Researcher: A phenylalanine on a strand of the target, ringed by hydrophobic side chains from the binder, marks this site. The target is a monooxygenase sequence from Pseudonocardiaceae, and the design is a 66-residue minibinder.

Target: MTTHPPETDHADAALVGPIMQSGEMAELVAAAIAEDNPGSEVHLRDEGSYIHIHTRGRCRLTRSTLAELAGRPVRIGDVEPQMAFFAGHIITTTDEIVWHTKQGAARPTPKEG

Starting binder: QKISKKLLKKLKRQGKEVFGGKRPYFSLTIEEFDELIDYFRKNVKGFKPDNADILSAIRELIKQLQ

Co-folded model of the target and the binder:
């Protein structure tokens, strides 16, 4: 039973995550997402001018990992000029961005109809 | 071809917030984004799929339907 990856509930979930203009920031974000979402397969689709960087159900990007990989200070706001689009819903703080499904696994059902 | 009515309605709804400054980005499914880019590649001469050009093209598309 312990051989299953964490977050297996996301196996059939929709892909979520940023759609990045190709360039250095997109490469850094792709690498950071791979580190920030252990147990999740990162789906990369390079279309030349832009790249989709997605995981199923929930996709997390942290400022600390991004800065670590870049070798320089990075703010979450530095990602935004390269990401005017994303799949899913978004939660942004100074320390991270999370993309997630709208009424996916994390949303509780209403208690009373 | 024309963009789907469902996607256009979504762009109009989100565009009010994005271009009004209340929201910094659009949320589209992968299929919706691919449909949008394909539409602009076919219908906007010299279209370059970078963020500024895509946002401008969306803004113009929404204005045409006001």

How do they meet?

Modeller: That residue is the target's F85. Around it sit the binder's F26 and L28 from a loop, F33 from helix 2, and I54, L55 and I58 from helix 3. The loop also forms backbone hydrogen bonds with target A84 and F86. These complexes are computed, and every binding outcome is a prediction drawn from them rather than a measurement. Each mutant of the binder is compared with the working design, the best so far.

Researcher: Imagine a mutant that differs from the start only by F26I/P49D. How does its predicted affinity compare?

Modeller: It is predicted to be lower. Both are loop positions: F26 lies against target F85, and P49 against target S49 and Y50. The mutant has no reliable pose, so its contacts are unknown. Losing the aromatic ring or swapping a rigid proline for a charge could each be responsible.

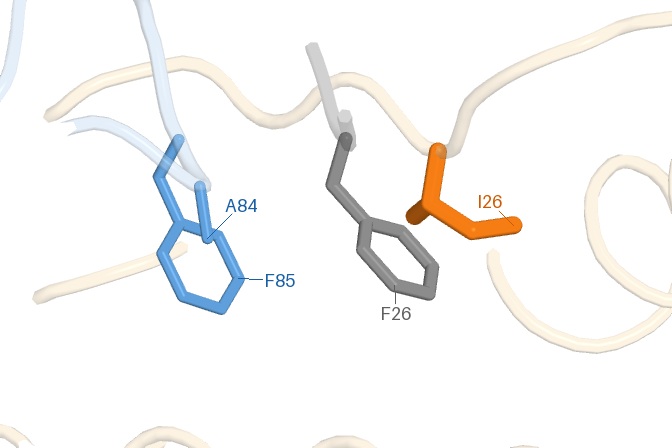
F26I laid onto the earlier pose, with the old side chain gray, the new one orange, and target A84 and F85 blue. These views use one predicted model apiece and draw its polar contacts as dashes; the text goes by what most predictions agree on, which may be fewer bonds.

Researcher: Is R23V/F26L/F33L expected to make the binder stick better?

Modeller: No, predicted binding is worse. The loop's R23 only grazes target F86, but F26 meets target F85, and F33 spans target I19, Y50 and F85. No dependable placement emerges. Leucines keep the hydrophobic character, yet may not cover what the flat rings do.

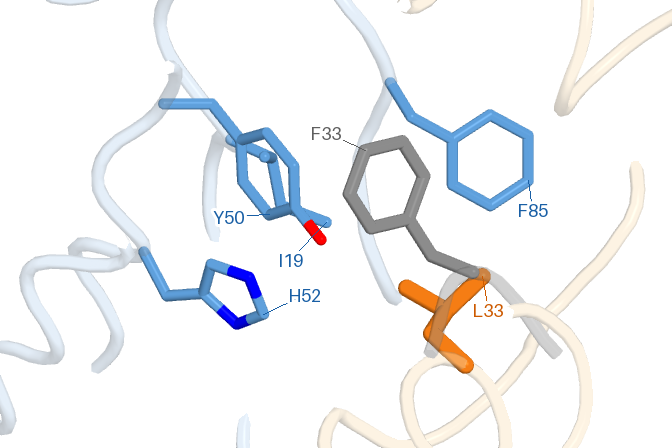
F33L beside target I19, Y50, H52 and F85.

Researcher: Does Y25F/P49Y/L55Y improve the modelled fit at the interface?

Modeller: No, binding is predicted to worsen. Y25, in the loop, rests on target E80, M83, A84, F86 and I90, and the mutation removes only its hydroxyl. The new tyrosines add bulk where P49 meets target S49 and Y50, and where L55 meets target A84 and F85. Crowding is possible, though the mutant's pose is too uncertain to show it.

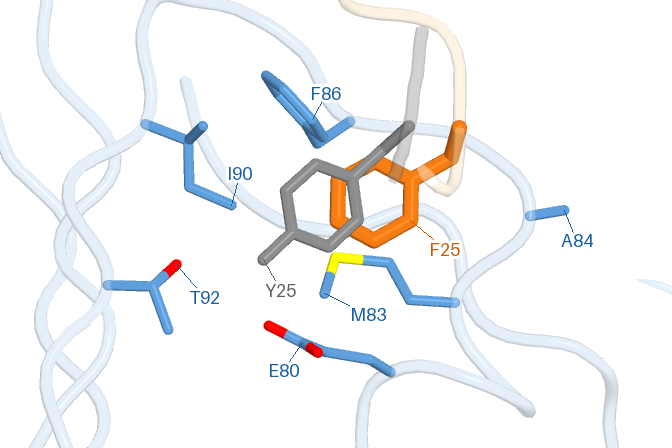
Y25F among target E80, M83, A84, F86 and I90.

Researcher: Would ordering Y25F/I54W be expected to give me a better binder?

Modeller: No, a worse one is predicted. Besides changing Y25 again, it puts a large indole in place of I54, which sits directly on target F85. The complex is not confidently placed, so I can only infer that tryptophan may be too big for that cluster.

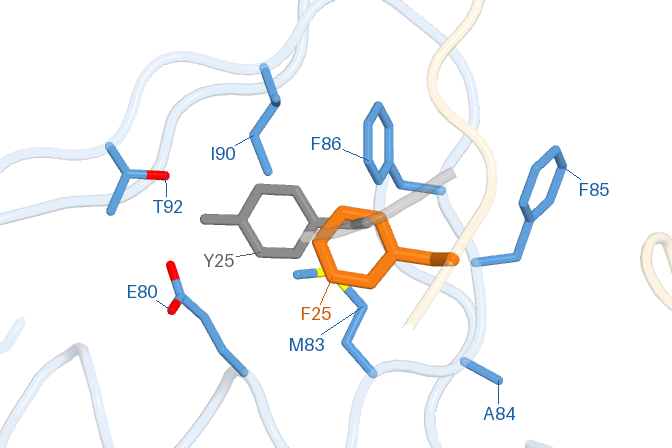
Y25F with target E80, M83, F85, F86 and I90.

Researcher: What is the predicted impact of F26L/I30H/I58Y on binding strength?

Modeller: Computed strength decreases. F26 and I58 both touch target F85, while I30, on helix 2, leans on target L15 and H54. Histidine and tyrosine bring polar groups into positions held by plain hydrocarbon, which may be costly, but there is no trustworthy pose to check.

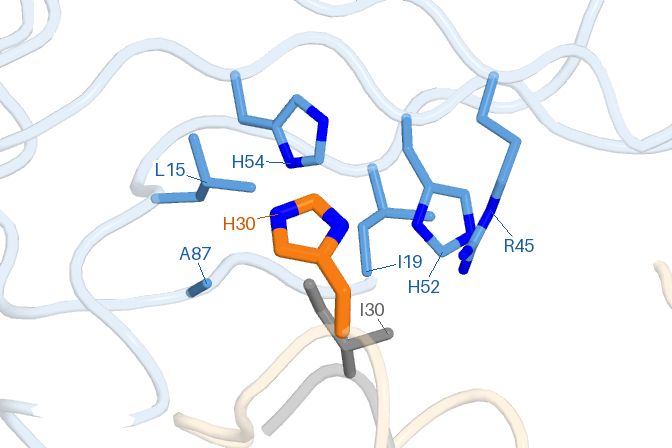
I30H near target L15, I19, R45, H52 and H54.

Researcher: Suppose the only differences are F33V/I54V/I58L. Where does the modelled affinity land?

Modeller: It is predicted to fall below the working design's. All three original side chains contact target F85. The valines are smaller and the leucine branches differently, so the enclosure may loosen even though it stays hydrophobic. The new contacts are unresolved.

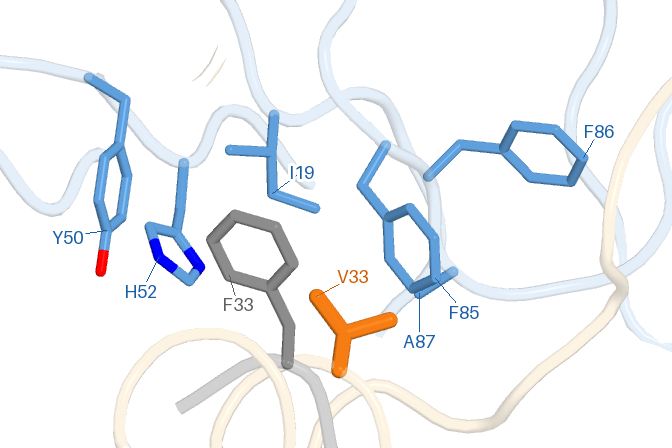
F33V facing target I19, Y50, H52 and F85.

Researcher: Should N51S/I54L make the binder hold on better in the predictions?

Modeller: No, it is expected to bind less well. N51, on helix 3, has a backbone hydrogen bond to target Q21, bonds to the backbone of target P81 and Q82, and touches target A84. Serine has less reach and surface, and leucine reshapes the side chain facing target F85. With no settled pose, I cannot separate the two.

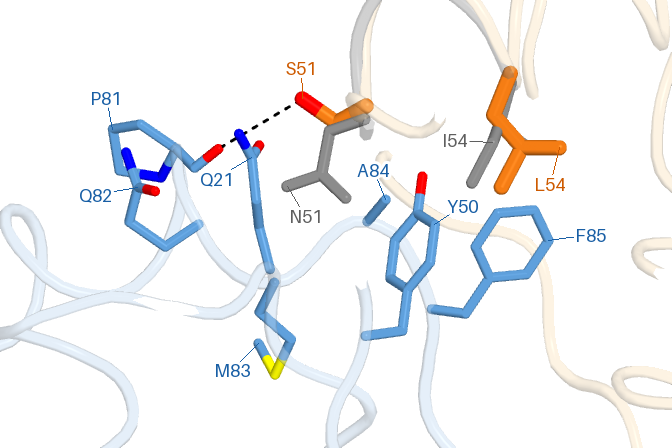
N51S/I54L alongside target Q21, Y50, P81, Q82, A84 and F85.

Researcher: Does L28F/D34W make the modelled surfaces more complementary?

Modeller: No, computed binding worsens. L28 touches target F85 and pairs its backbone with target F86, while D34, on helix 2, forms a salt bridge with target R45. Tryptophan cannot keep that charge pairing, and both mutations add bulk. Either could matter, as the mutant's placement is uncertain.

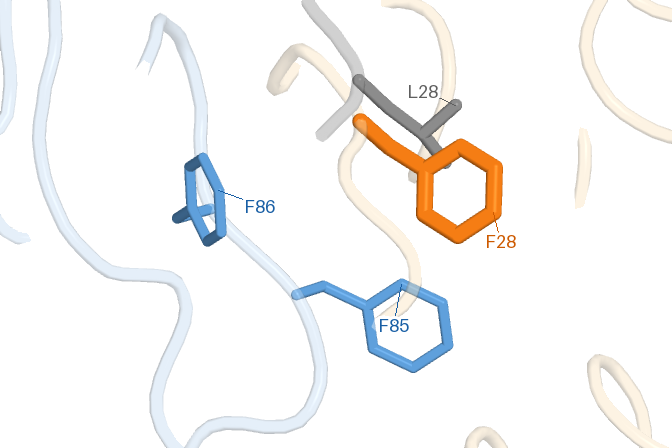
L28F laid onto the earlier pose, beside target F85 and F86.

Researcher: Would Y25I/L55R be a better binder to order, going by the predictions?

Modeller: No, it is modelled as a worse one, without a clear pose. Isoleucine replaces the ring lying across target M83, A84 and F86. Arginine brings a charge to where L55 meets target A84 and F85, a nonpolar patch that probably suits it poorly.

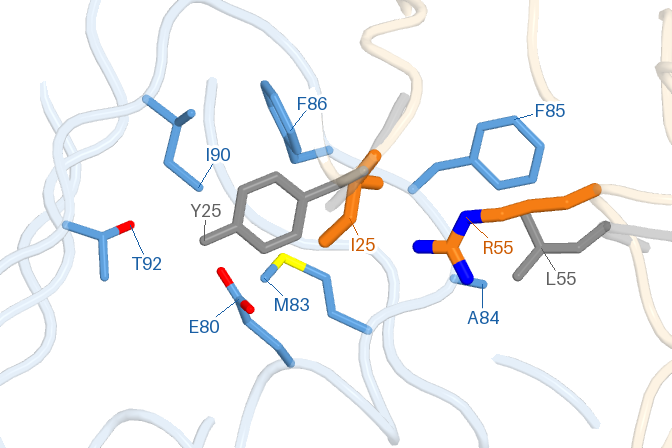
Y25I/L55R with target E80, M83, A84, F85 and F86.

Researcher: How does F26I/R41M/N51E affect computed binding strength?

Modeller: Predicted strength drops, so the start remains the working design. R41, on helix 2, only brushes target Y50. Likelier causes are losing the F26 ring beside target F85, or placing glutamate's negative charge near the backbone carbonyls of target P81 and Q82. No reliable arrangement confirms either.

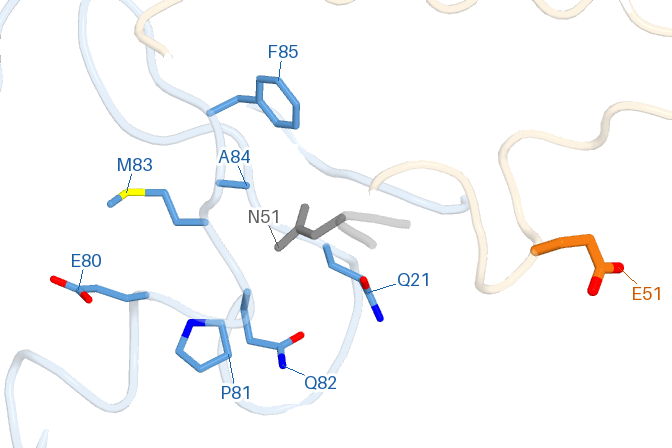
N51E laid onto the earlier pose, near target Q21, P81, Q82 and A84.

Researcher: Picture the working design with only Y25P/N51F. How does its expected affinity compare?

Modeller: It is predicted to be far higher, and this becomes the working design. F51 gives up the asparagine's hydrogen bonds and nestles against target I19, M20, Q21, Y50, A84 and F85. P25 keeps target M83, A84 and F86, but not E80 or I90. Elsewhere, I54 gains target Y50 as I37 loses it, I30 trades target L15 for A87, and P49 swaps packing on target S49 for a backbone hydrogen bond.

I infer that the new ring fills a largely hydrophobic patch that asparagine underuses. Proline may also stiffen the loop just before its backbone pairing. The mutations arrive together, so neither gets sole credit.

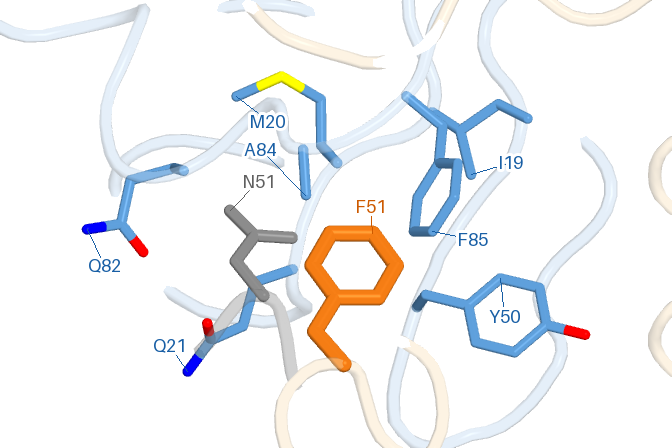
N51F among target I19, M20, Q21, Y50, A84 and F85.

Researcher: Is adding K2R/K9R/D50N predicted to make it stick better?

Modeller: Yes, modelled binding improves, and all three join the working design. Binder positions 2, in a loop, and 9, on helix 1, have no consistent target contact before or after. Binder position 50, in a loop, skims target S49 either way. One negative charge disappears, but the contacts do not explain the gain.

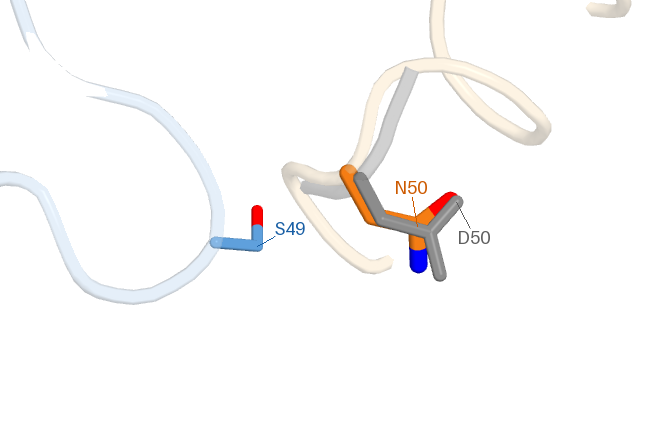
D50N next to target S49.

Researcher: Does R23E/P25K/F26R improve the computed match with the target?

Modeller: No, predicted binding becomes far worse. In the working design, R23 lightly touches target E80, P25 now reaches E80 as well as M83, A84 and F86, and F26 covers target F85. The mutant has no credible pose. Charged residues at 25 and 26 probably suit this mostly nonpolar stretch badly, and E23 might repel target E80.

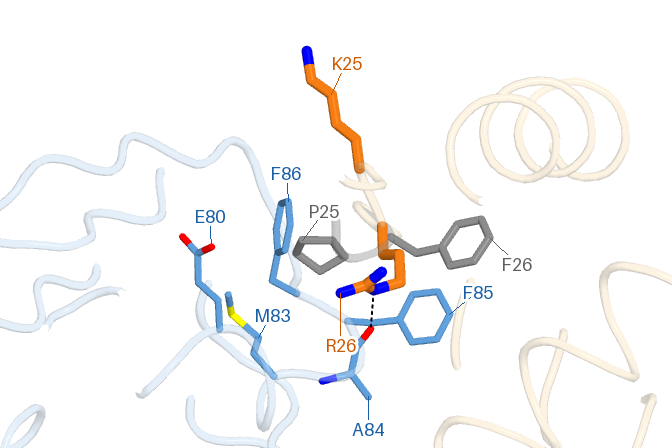
P25K/F26R beside target E80, M83, A84, F85 and F86.

Researcher: If I order I30L/F51N, should I expect a better binder than I have now?

Modeller: No, the prediction is a far worse one. I30 is back on target L15 and H54 in the working design, and L30 keeps both while adding target H52. The restored N51 hydrogen bonds to target Q21 and Q82 and touches A84, but loses the ring's contacts with target I19, M20, Y50 and F85. I54 also leaves target Y50, P25 leaves target E80, and P49 loses its bond to target S49. New contacts from P49 to target Y50 and L55 to target A84 apparently do not compensate. This points to F51 mattering, although I30L changes alongside it.

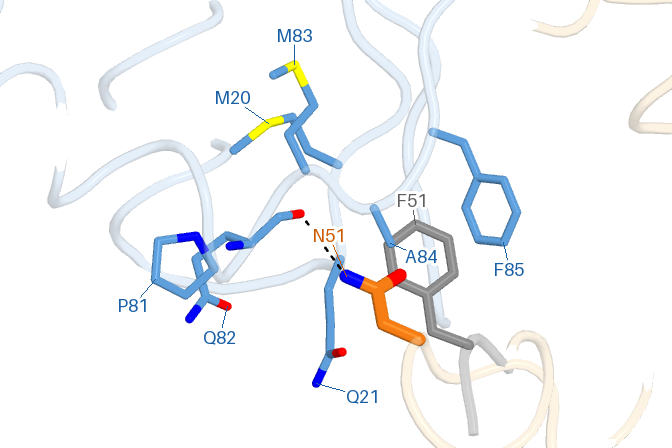
F51N with target M20, Q21, Q82, A84 and F85.

Researcher: What does L28F/P49V do to the predicted strength of binding?

Modeller: Modelled strength decreases sharply, and no convincing pose remains. L28 sits on target F85 within the backbone pairing, and P49 bonds through its backbone to target S49. A larger ring may disturb the pairing, while valine may relax a loop that proline holds in shape.

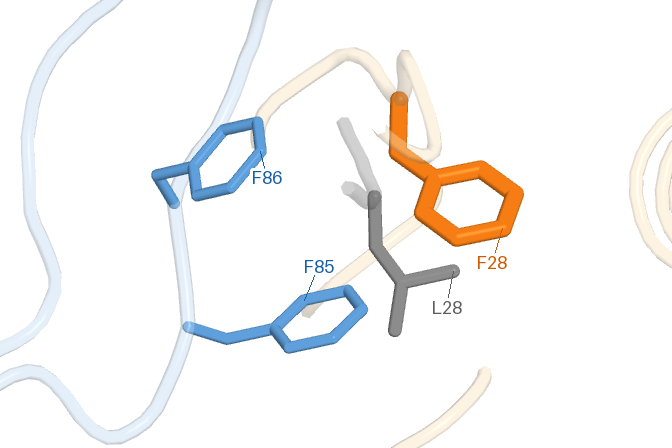
L28F against target F85 and F86.

Researcher: Take a version differing only by I30E/I54R. How does its computed affinity compare?

Modeller: Far lower affinity is predicted. I30 lies on target L15 and H54, and I54 on target Y50 and F85. The mutant cannot be placed with confidence, but burying charges in these hydrophobic contacts would probably be expensive.

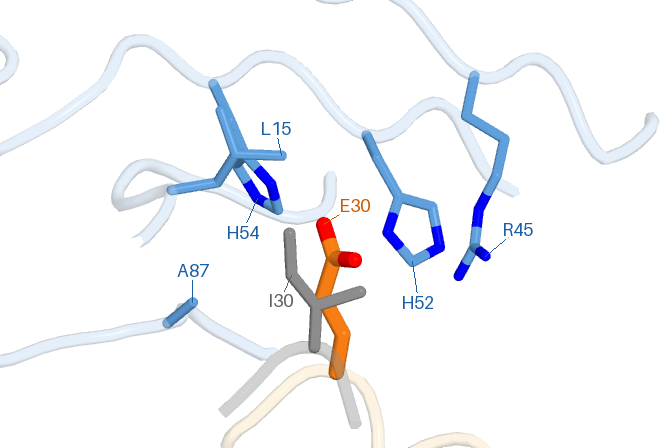
I30E near target L15, R45, H52, H54 and A87.

Researcher: Which design comes out best overall?

Modeller: The one carrying K2R/K9R/Y25P/D50N/N51F. It is predicted to bind far better than the start, and its modelled interface is confident.

Final binder: QRISKKLLRKLKRQGKEVFGGKRPPFSLTIEEFDELIDYFRKNVKGFKPNFADILSAIRELIKQLQ

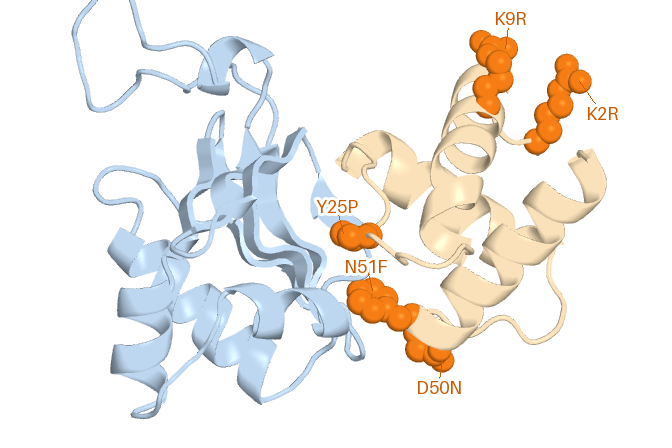
The whole final complex, with the target pale blue, the binder pale orange, and side chains that differ from the start as orange spheres.

Researcher: What does this target want from a binder?

Modeller: The predictions favor a hydrophobic enclosure of target F85, built from binder F26, L28, F33, F51, I54, L55 and I58. They especially favor phenylalanine at 51, reaching target I19, M20 and Y50, together with proline at 25. The binder's loop pairs its backbone with target A84 and F86, while S27 bonds to the backbone of target G88. At the edges, the favored design keeps hydrophobic I30 on target L15 and H54, acidic D34 opposite target R45, and P49 beside target S49.

The predictions argue against charges in the hydrophobic contacts, smaller replacements for binder F26 and F33, and bulky aromatics at binder positions 28, 54, 55 and 58. Every mutant combines mutations, so these preferences for single positions remain inferences.